Q: The target is mouse WD repeat-containing protein 54 (Wdr54): MFRRERSIPLRSSAAALSNNLSVLQLPARDLTHFGVVHGPSAQLLSAAPEGVPLAQRQLHVKEGAGVSPPLITQVHWCVLPFRVLLVLTSHRGIQMYESDGSVMVYWHALDSGDASSVQAMFARGIAASVHFICVGTCSGRVLVFDIPAKGPNIVLSEELAGHQTPITDIATERAQGQDGVADMVTADDSGVLCVWRSGPEFTLLTRIPGFGVPCPSVQLWQGIVAAGYGNGQVRLYDASTGALHVQISAHARTISALDLAPEVGKLLSAAEDTFVHIWKLNRNPESGSIEVEHCHGECISDTQVCGARFCDPLGSSFAVTGYDLAEILRFGTV

The starting nanobody is: EVQLLESGGGEVQPGGSLRLSCAASGFTFSSYEMSWYRQAPGKQREWVSHIKSGGVTQYAESVKGRFTISRDNAKNTLYLQMSSLRAEDTAVYYCARYSDYWAIEMDVWGQGTLVTVKP

Modelled complex:
Amino acid sequence: MFRRERSIPLRSSAAALSNNLSVLQLPARDLTHFGVVHGPSAQLLSAAPEGVPLAQRQLHVKEGAGVSPPLITQVHWCVLPFRVLLVLTSHRGIQMYESDGSVMVYWHALDSGDASSVQAMFARGIAASVHFICVGTCSGRVLVFDIPAKGPNIVLSEELAGHQTPITDIATERAQGQDGVADMVTADDSGVLCVWRSGPEFTLLTRIPGFGVPCPSVQLWQGIVAAGYGNGQVRLYDASTGALHVQISAHARTISALDLAPEVGKLLSAAEDTFVHIWKLNRNPESGSIEVEHCHGECISDTQVCGARFCDPLGSSFAVTGYDLAEILRFGTV
Amino acid sequence: EVQLLESGGGEVQPGGSLRLSCAASGFTFSSYEMSWYRQAPGKQREWVSHIKSGGVTQYAESVKGRFTISRDNAKNTLYLQMSSLRAEDTAVYYCARYSDYWAIEMDVWGQGTLVTVKP
Repeated sequence: MFRRERSIPLRSSAAALSNNLSVLQLPARDLTHFGVVHGPSAQLLSAAPEGVPLAQRQLHVKEGAGVSPPLITQVHWCVLPFRVLLVLTSHRGIQMYESDGSVMVYWHALDSGDASSVQAMFARGIAASVHFICVGTCSGRVLVFDIPAKGPNIVLSEELAGHQTPITDIATERAQGQDGVADMVTADDSGVLCVWRSGPEFTLLTRIPGFGVPCPSVQLWQGIVAAGYGNGQVRLYDASTGALHVQISAHARTISALDLAPEVGKLLSAAEDTFVHIWKLNRNPESGSIEVEHCHGECISDTQVCGARFCDPLGSSFAVTGYDLAEILRFGTV
Repeated sequence: EVQLLESGGGEVQPGGSLRLSCAASGFTFSSYEMSWYRQAPGKQREWVSHIKSGGVTQYAESVKGRFTISRDNAKNTLYLQMSSLRAEDTAVYYCARYSDYWAIEMDVWGQGTLVTVKP
């Protein structure tokens, strides 16, 4: 099954933020890039399977960019058809870098929208959808950036209105889909979910109401919305109808991360209760019902999990970050 | 100027063997990861094999057990030993370099060498 492998040391411990681990998988090179947030800095690491970091870099919130604290909320590799950008969100705005973090190619300062009223702002929630990068904000608006194949001519092309509380997470359809079209799910602090379809303008397909509990983490795969909630529940919804098919009391505390291995339909859930669980998702071909099977449970020795991601498309390995833990824990199958 | 030059391509019968070479110049060859790619007529370029600066190797599933990548850092040369060749191995073979650990794409490519396996 899974066994603990050598950990990757961090220069600074992981901050207590949901979804505080990002990966970029490079299987042909037998490498993985990791991103972890520590307050005002994001640590980037490149590591081989033996766990020794081969390269490291730090990114910081843009200096002189306003009065908000220079606190980062997320870092994420956005893989687009012709380009990969590293995106950093913070209380001051959105910074987009070349994939190695060496060069900032775009900066978007957050505005209050009212020059006479300055409010604390932040961006949170990052996903790539076709040639767009979508970023959530504390108002519940989702900013859509049109990304050119080359160069710095990035444009804010659209703002999506579907939420009234801060965006927590955004995820794009993980299954291989049709050319030029991708569905996307957005989640917020009230537990509301919106499913969108990309296009010249993004279209709202489905709105799933909340039930009084935040939704820190979401995934979308083969028309299945997987949502992890502040009460430890995992819920599975049909993306096209919004119908709740499965409700699992998966964790005793807030789910802080969900990830998906798209080639095998495995969902990872991780929580502040110190557990990581792996689930197999299926859809009954006759009824269309969503089904789930528990595959694996891992207790992370007294560590409140803040991030967890698969390190390969088959779900044969995963990595974990924990609150105040100065290492990335790694697990692989035998 | 950084340059990669492939050689050793040619015609071979099914089941035969060839050894491709890639001569590198203009950089410290021993410090870089290197790959072989191939492109069959009318198809997309595909990854074949990879070797790290320390000698660790990886192979695409379609060539595993038949192809061996190696490097001679003293001669600044990358090799691909191909055996048990099949018709589907017919392609132009390219060597390529990654710039560093962060790279997601190759930064330097050779011009390629043609391998033809007669049907």

A: All structures and binding outcomes discussed here are computed, not measured.

Q: Numbering each chain sequentially, the first trial is A103E in the binder's CDR3. What happens?

A: The alanine's backbone hydrogen-bonds to target R29. Glutamate is predicted to weaken binding greatly, so alanine stays. No reliable pose emerges, but a long, charged side chain may fit poorly where the loop meets R29.

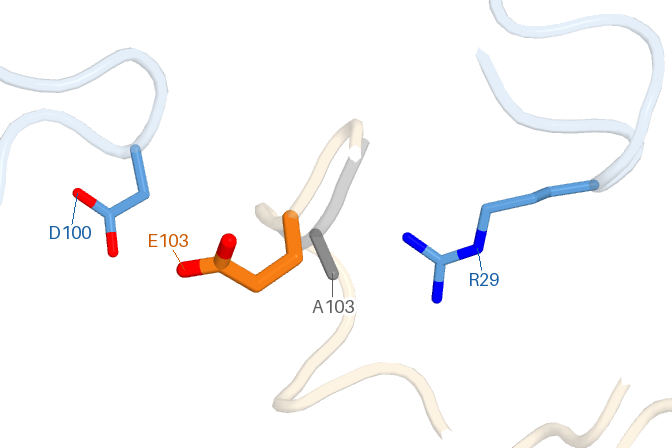
A103E near target R29 and D100, with the old side chain gray, the new one orange and target residues blue. Only one of the repeated predictions is pictured each time, with dashes for its possible hydrogen bonds; the text follows the consensus of the predictions, so the two can differ.

Q: What about Q58S in CDR2?

A: The glutamine hydrogen-bonds to the backbone of target P27 and D30 and rests against D30. The serine variant is a poorer predicted binder and is dropped. Its placement is uncertain; serine may be too short to reach that backbone.

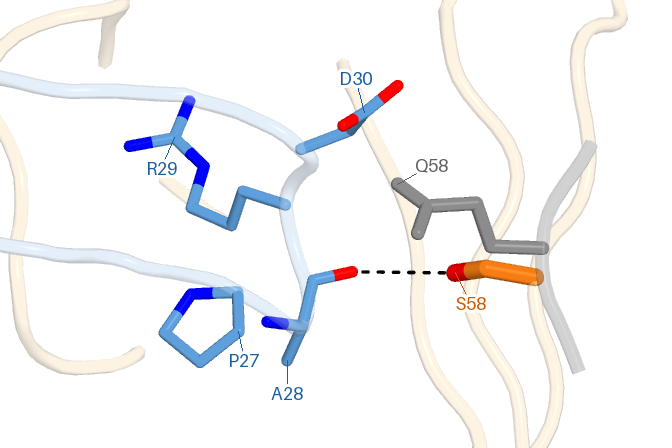
Q58S with target P27, A28, R29 and D30.

Q: How does E33W in CDR1 fare?

A: The glutamate forms a salt bridge with target R29. Replacing it brings a large predicted loss, so it stays. The modelled complex is unreliable, though losing the charge pair and adding bulk could both hurt.

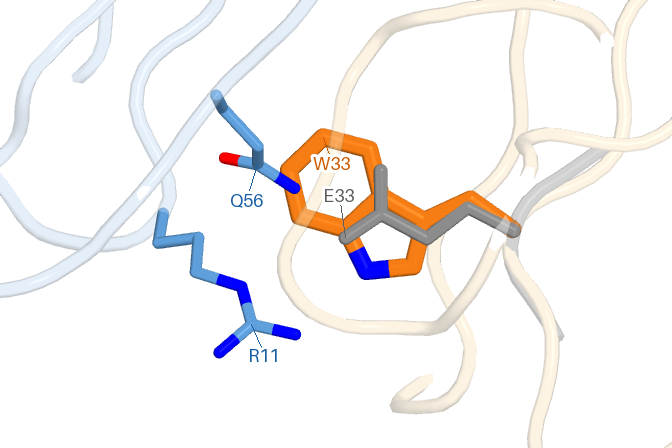
E33W with target R11 and Q56, the old binder overlaid on the new pose.

Q: Back at binder position 58, what does Q58N do?

A: It shortens the glutamine that reaches target P27 and D30. This is predicted to improve binding, and the variant becomes the incumbent. Asparagine hydrogen-bonds to the backbone of target P27 and A28, while binder I104 gains contact with target S99. Given the serine result, an amide on a shorter tether seems to suit this exposed backbone.

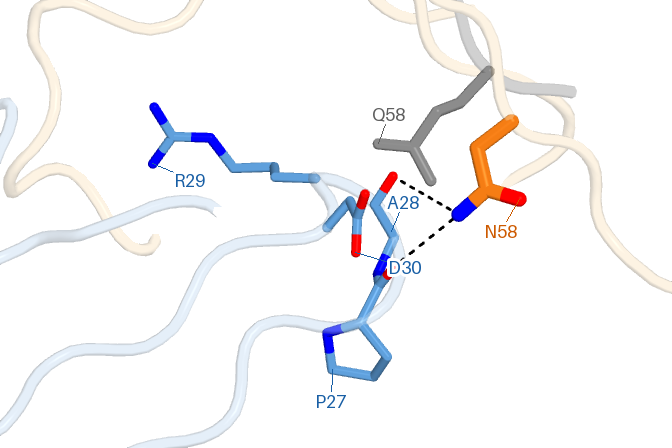
Q58N with target P27, A28, R29 and D30.

Q: And A103G on that incumbent?

A: This removes the methyl group from the residue whose backbone binds target R29. The variant is far inferior by the score and is set aside, with no dependable pose. Glycine may loosen the loop; with glutamate also disfavored, the position seems to need a small side chain that still restrains the backbone.

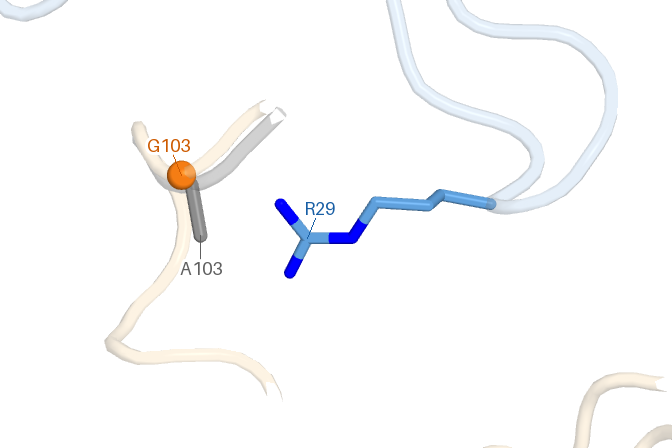
A103G beside target R29.

Q: What comes of E33M?

A: Methionine replaces the acid paired with target R29. It is predicted to impair binding severely and is not kept. Its contacts cannot be assigned with confidence. Both flexible methionine and bulky tryptophan fare badly, suggesting that the missing negative charge is the shared problem.

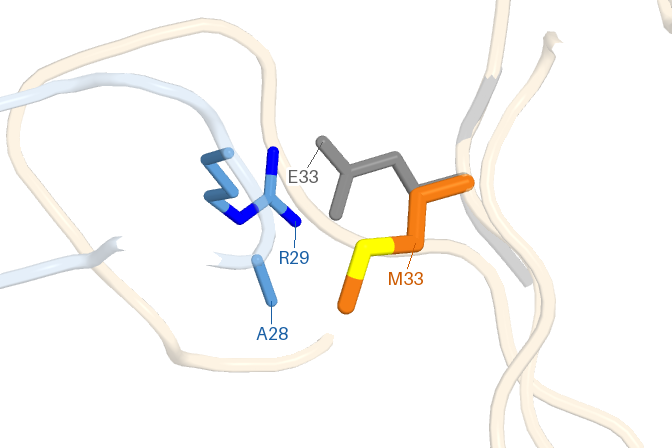
E33M with target A28 and R29, the old binder overlaid on the new pose.

Q: How about I104F in CDR3?

A: In the incumbent, the isoleucine sits against target V84 and S99. Phenylalanine makes a much poorer predicted binder, so isoleucine remains. There is no trustworthy structure to inspect, but a rigid ring may not fit a space that suits a smaller, branched chain.

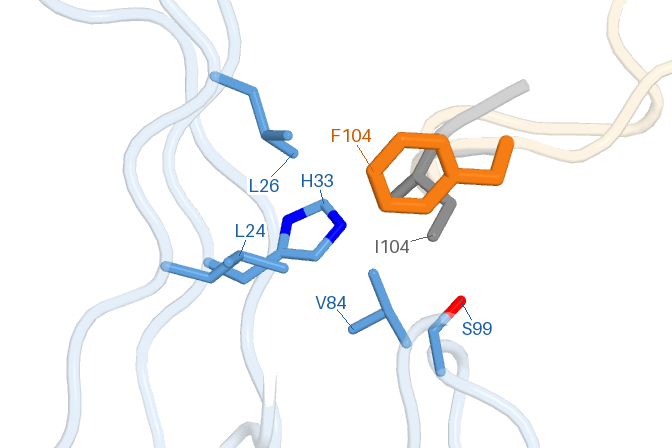
I104F with target L24, L26, H33, V84 and S99.

Q: What does K52G do in CDR2?

A: The lysine hydrogen-bonds to the backbone of target R29 and D30. The mutation is predicted to weaken binding and is discarded. Glycine makes no lasting contact. Binder N58 shifts from target A28 to D30, binder Y101 trades target A55 for L31, and binder W102 loses its backbone bond to target H33. These shifts apparently cannot make up for the lysine's bonds.

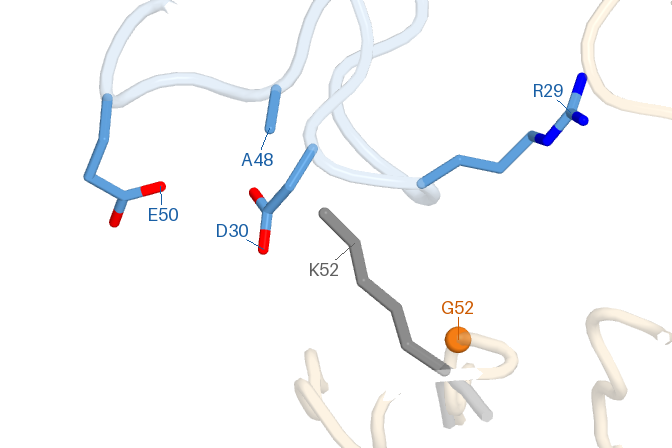
K52G with target R29, D30, A48 and E50.

Q: And K52R?

A: It replaces the same lysine, bonded to the backbone of target R29 and D30. Arginine is superior by the score and joins N58 in the incumbent. It keeps those bonds and adds a salt bridge to target E50, although binder Y101 loses contact with target A55. Its broad, positive end group probably helps it engage backbone oxygens and an acid together.

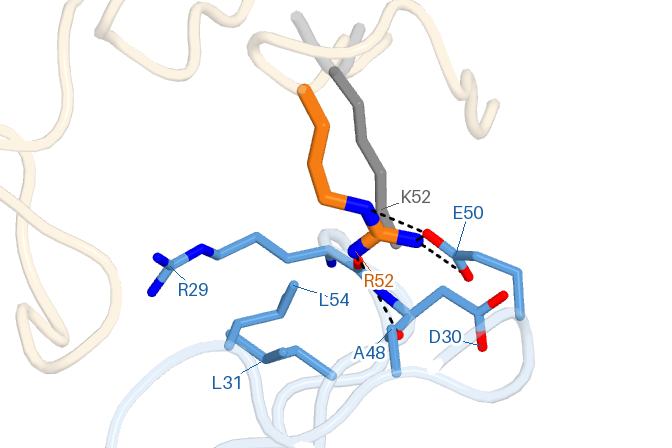
K52R with target R29, D30, L31, A48, E50 and L54.

Q: What happens with W102F in CDR3?

A: The tryptophan lies against target H33, L44, L45, S46, A55, Q56, R57 and D100, and its backbone hydrogen-bonds to H33. The result is a predicted loss, so tryptophan stays. Phenylalanine touches the same residues but lacks that bond. Binder R52 loses its bonds to target R29 and E50, and binder I104 leaves target V84. In exchange, binder R52 and Y101 touch target L31, and binder D100 pairs with target R57. The smaller ring may let the interface settle less favorably.

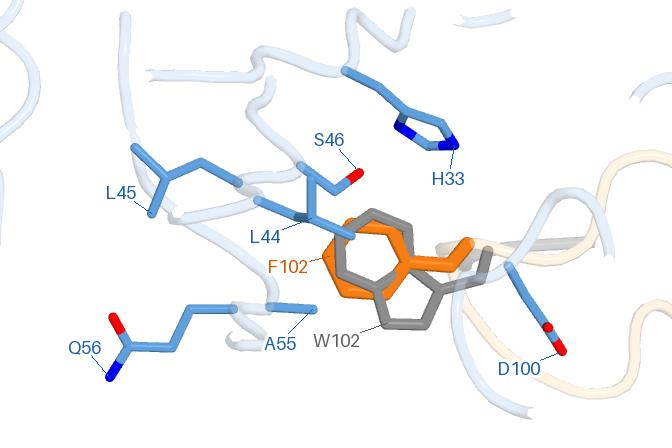
W102F with target H33, L44, L45, S46, A55, Q56 and D100.

Q: What about V56Q in CDR2?

A: The valine only grazes target E50. Predicted binding is essentially unchanged, and the incumbent stands. Glutamine likewise just brushes E50. Binder H50 and Y101 gain contact with target A28 and A55 respectively, while hydrogen bonds from binder R52 to target D30 and binder W102 to target H33 disappear. These changes may cancel out.

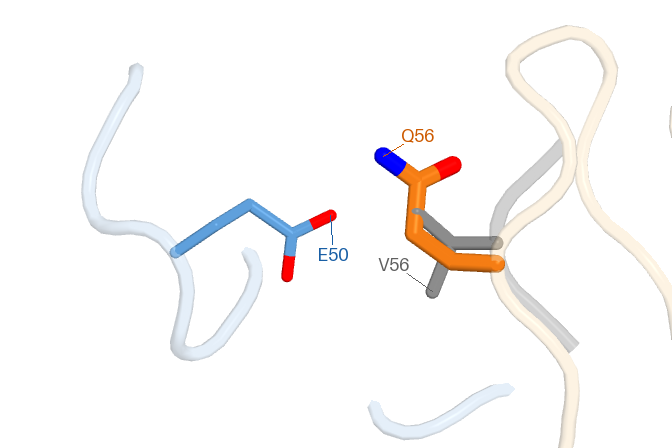
V56Q beside target E50.

Q: And V56H?

A: Again the valine starts with only marginal contact to target E50. Histidine is predicted to strengthen binding and is carried forward. It hydrogen-bonds to target D30, perhaps because its ring holds a polar group in position better than flexible glutamine does.

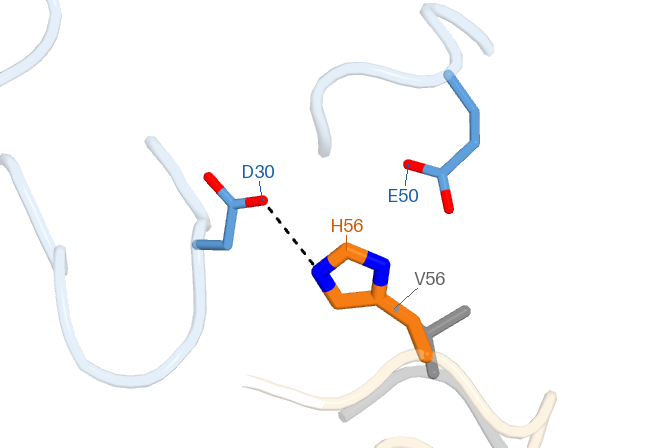
V56H with target D30 and E50.

Q: How does R52D compare with that incumbent?

A: Here the arginine hydrogen-bonds to the backbone of target R29. Aspartate causes a large predicted loss and is rejected. It has no stable target contact, and binder H56 loses its bond to target D30, though binder N58 gains contacts with A28 and D30. Like glycine, aspartate lacks a side-chain donor, and it may also be repelled by target D30 and E50.

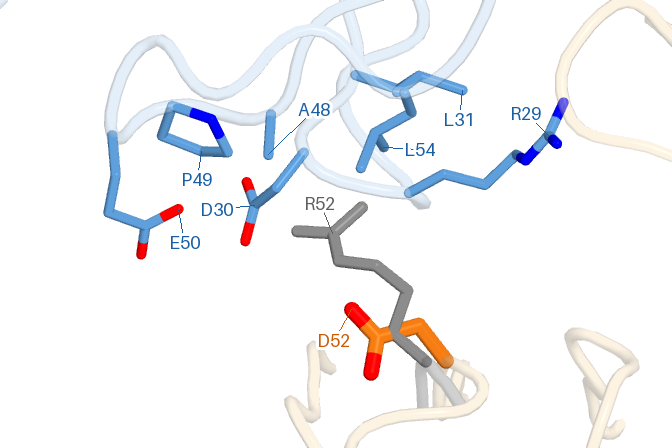
R52D with target R29, D30, L31, A48, P49, E50 and L54.

Q: What does Y101W do in CDR3?

A: The tyrosine touches target L54, and its backbone bonds to target R29. The variant is about level by the score, so tyrosine stays. Tryptophan keeps those contacts, adds packing against target L31 and A55, and hydrogen-bonds to target S46. However, binder D100 loses its backbone bond to target R29 and comes close to the like-charged target D100, which may offset the additions.

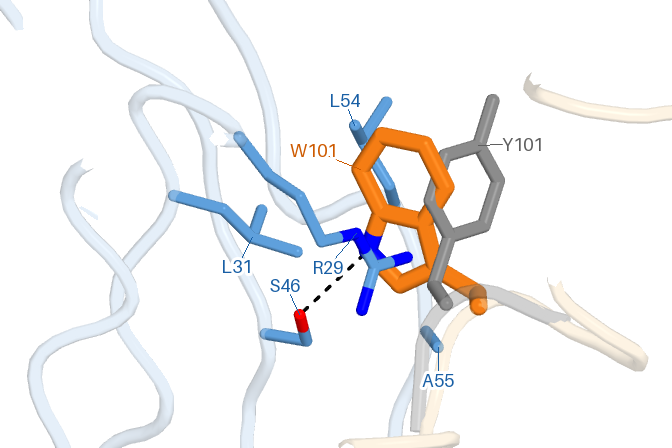
Y101W with target R29, L31, S46, L54 and A55.

Q: Which design ranks highest overall?

A: The one carrying K52R, V56H and Q58N is a far better predicted binder than the start, with a confidently modelled interface.

Its sequence is: EVQLLESGGGEVQPGGSLRLSCAASGFTFSSYEMSWYRQAPGKQREWVSHIRSGGHTNYAESVKGRFTISRDNAKNTLYLQMSSLRAEDTAVYYCARYSDYWAIEMDVWGQGTLVTVKP

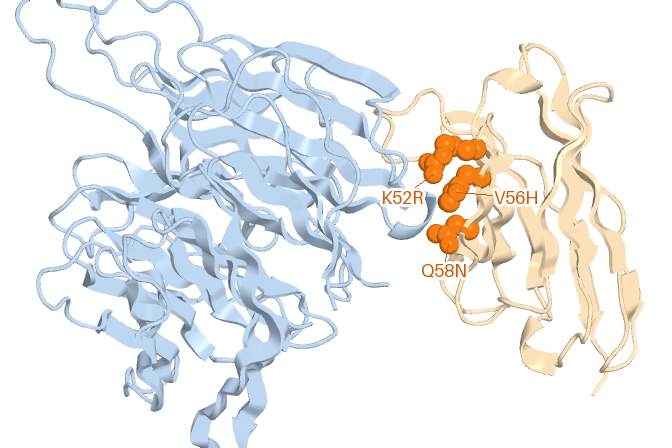
The final complex, with the target pale blue, the binder pale orange and side chains that differ from the start as orange spheres.

Q: What does this target want from a binder?

A: The predictions favor surrounding target R29. Binder E33 supplies the opposite charge, H50 and Y98 lie against it, and the backbones of binder D100, Y101 and A103 hydrogen-bond to it. In CDR2 they favor hydrogen-bond donors facing target P27 through D30: arginine at 52, histidine at 56 and asparagine at 58. In CDR3 they favor a large tryptophan at 102, a small alanine at 103 and a branched isoleucine at 104, while 101 accepts tyrosine or tryptophan.

They disfavor hydrophobic replacements at binder position 33, glycine or an acid at 52 or 103, serine at 58, and phenylalanine at 102 or 104.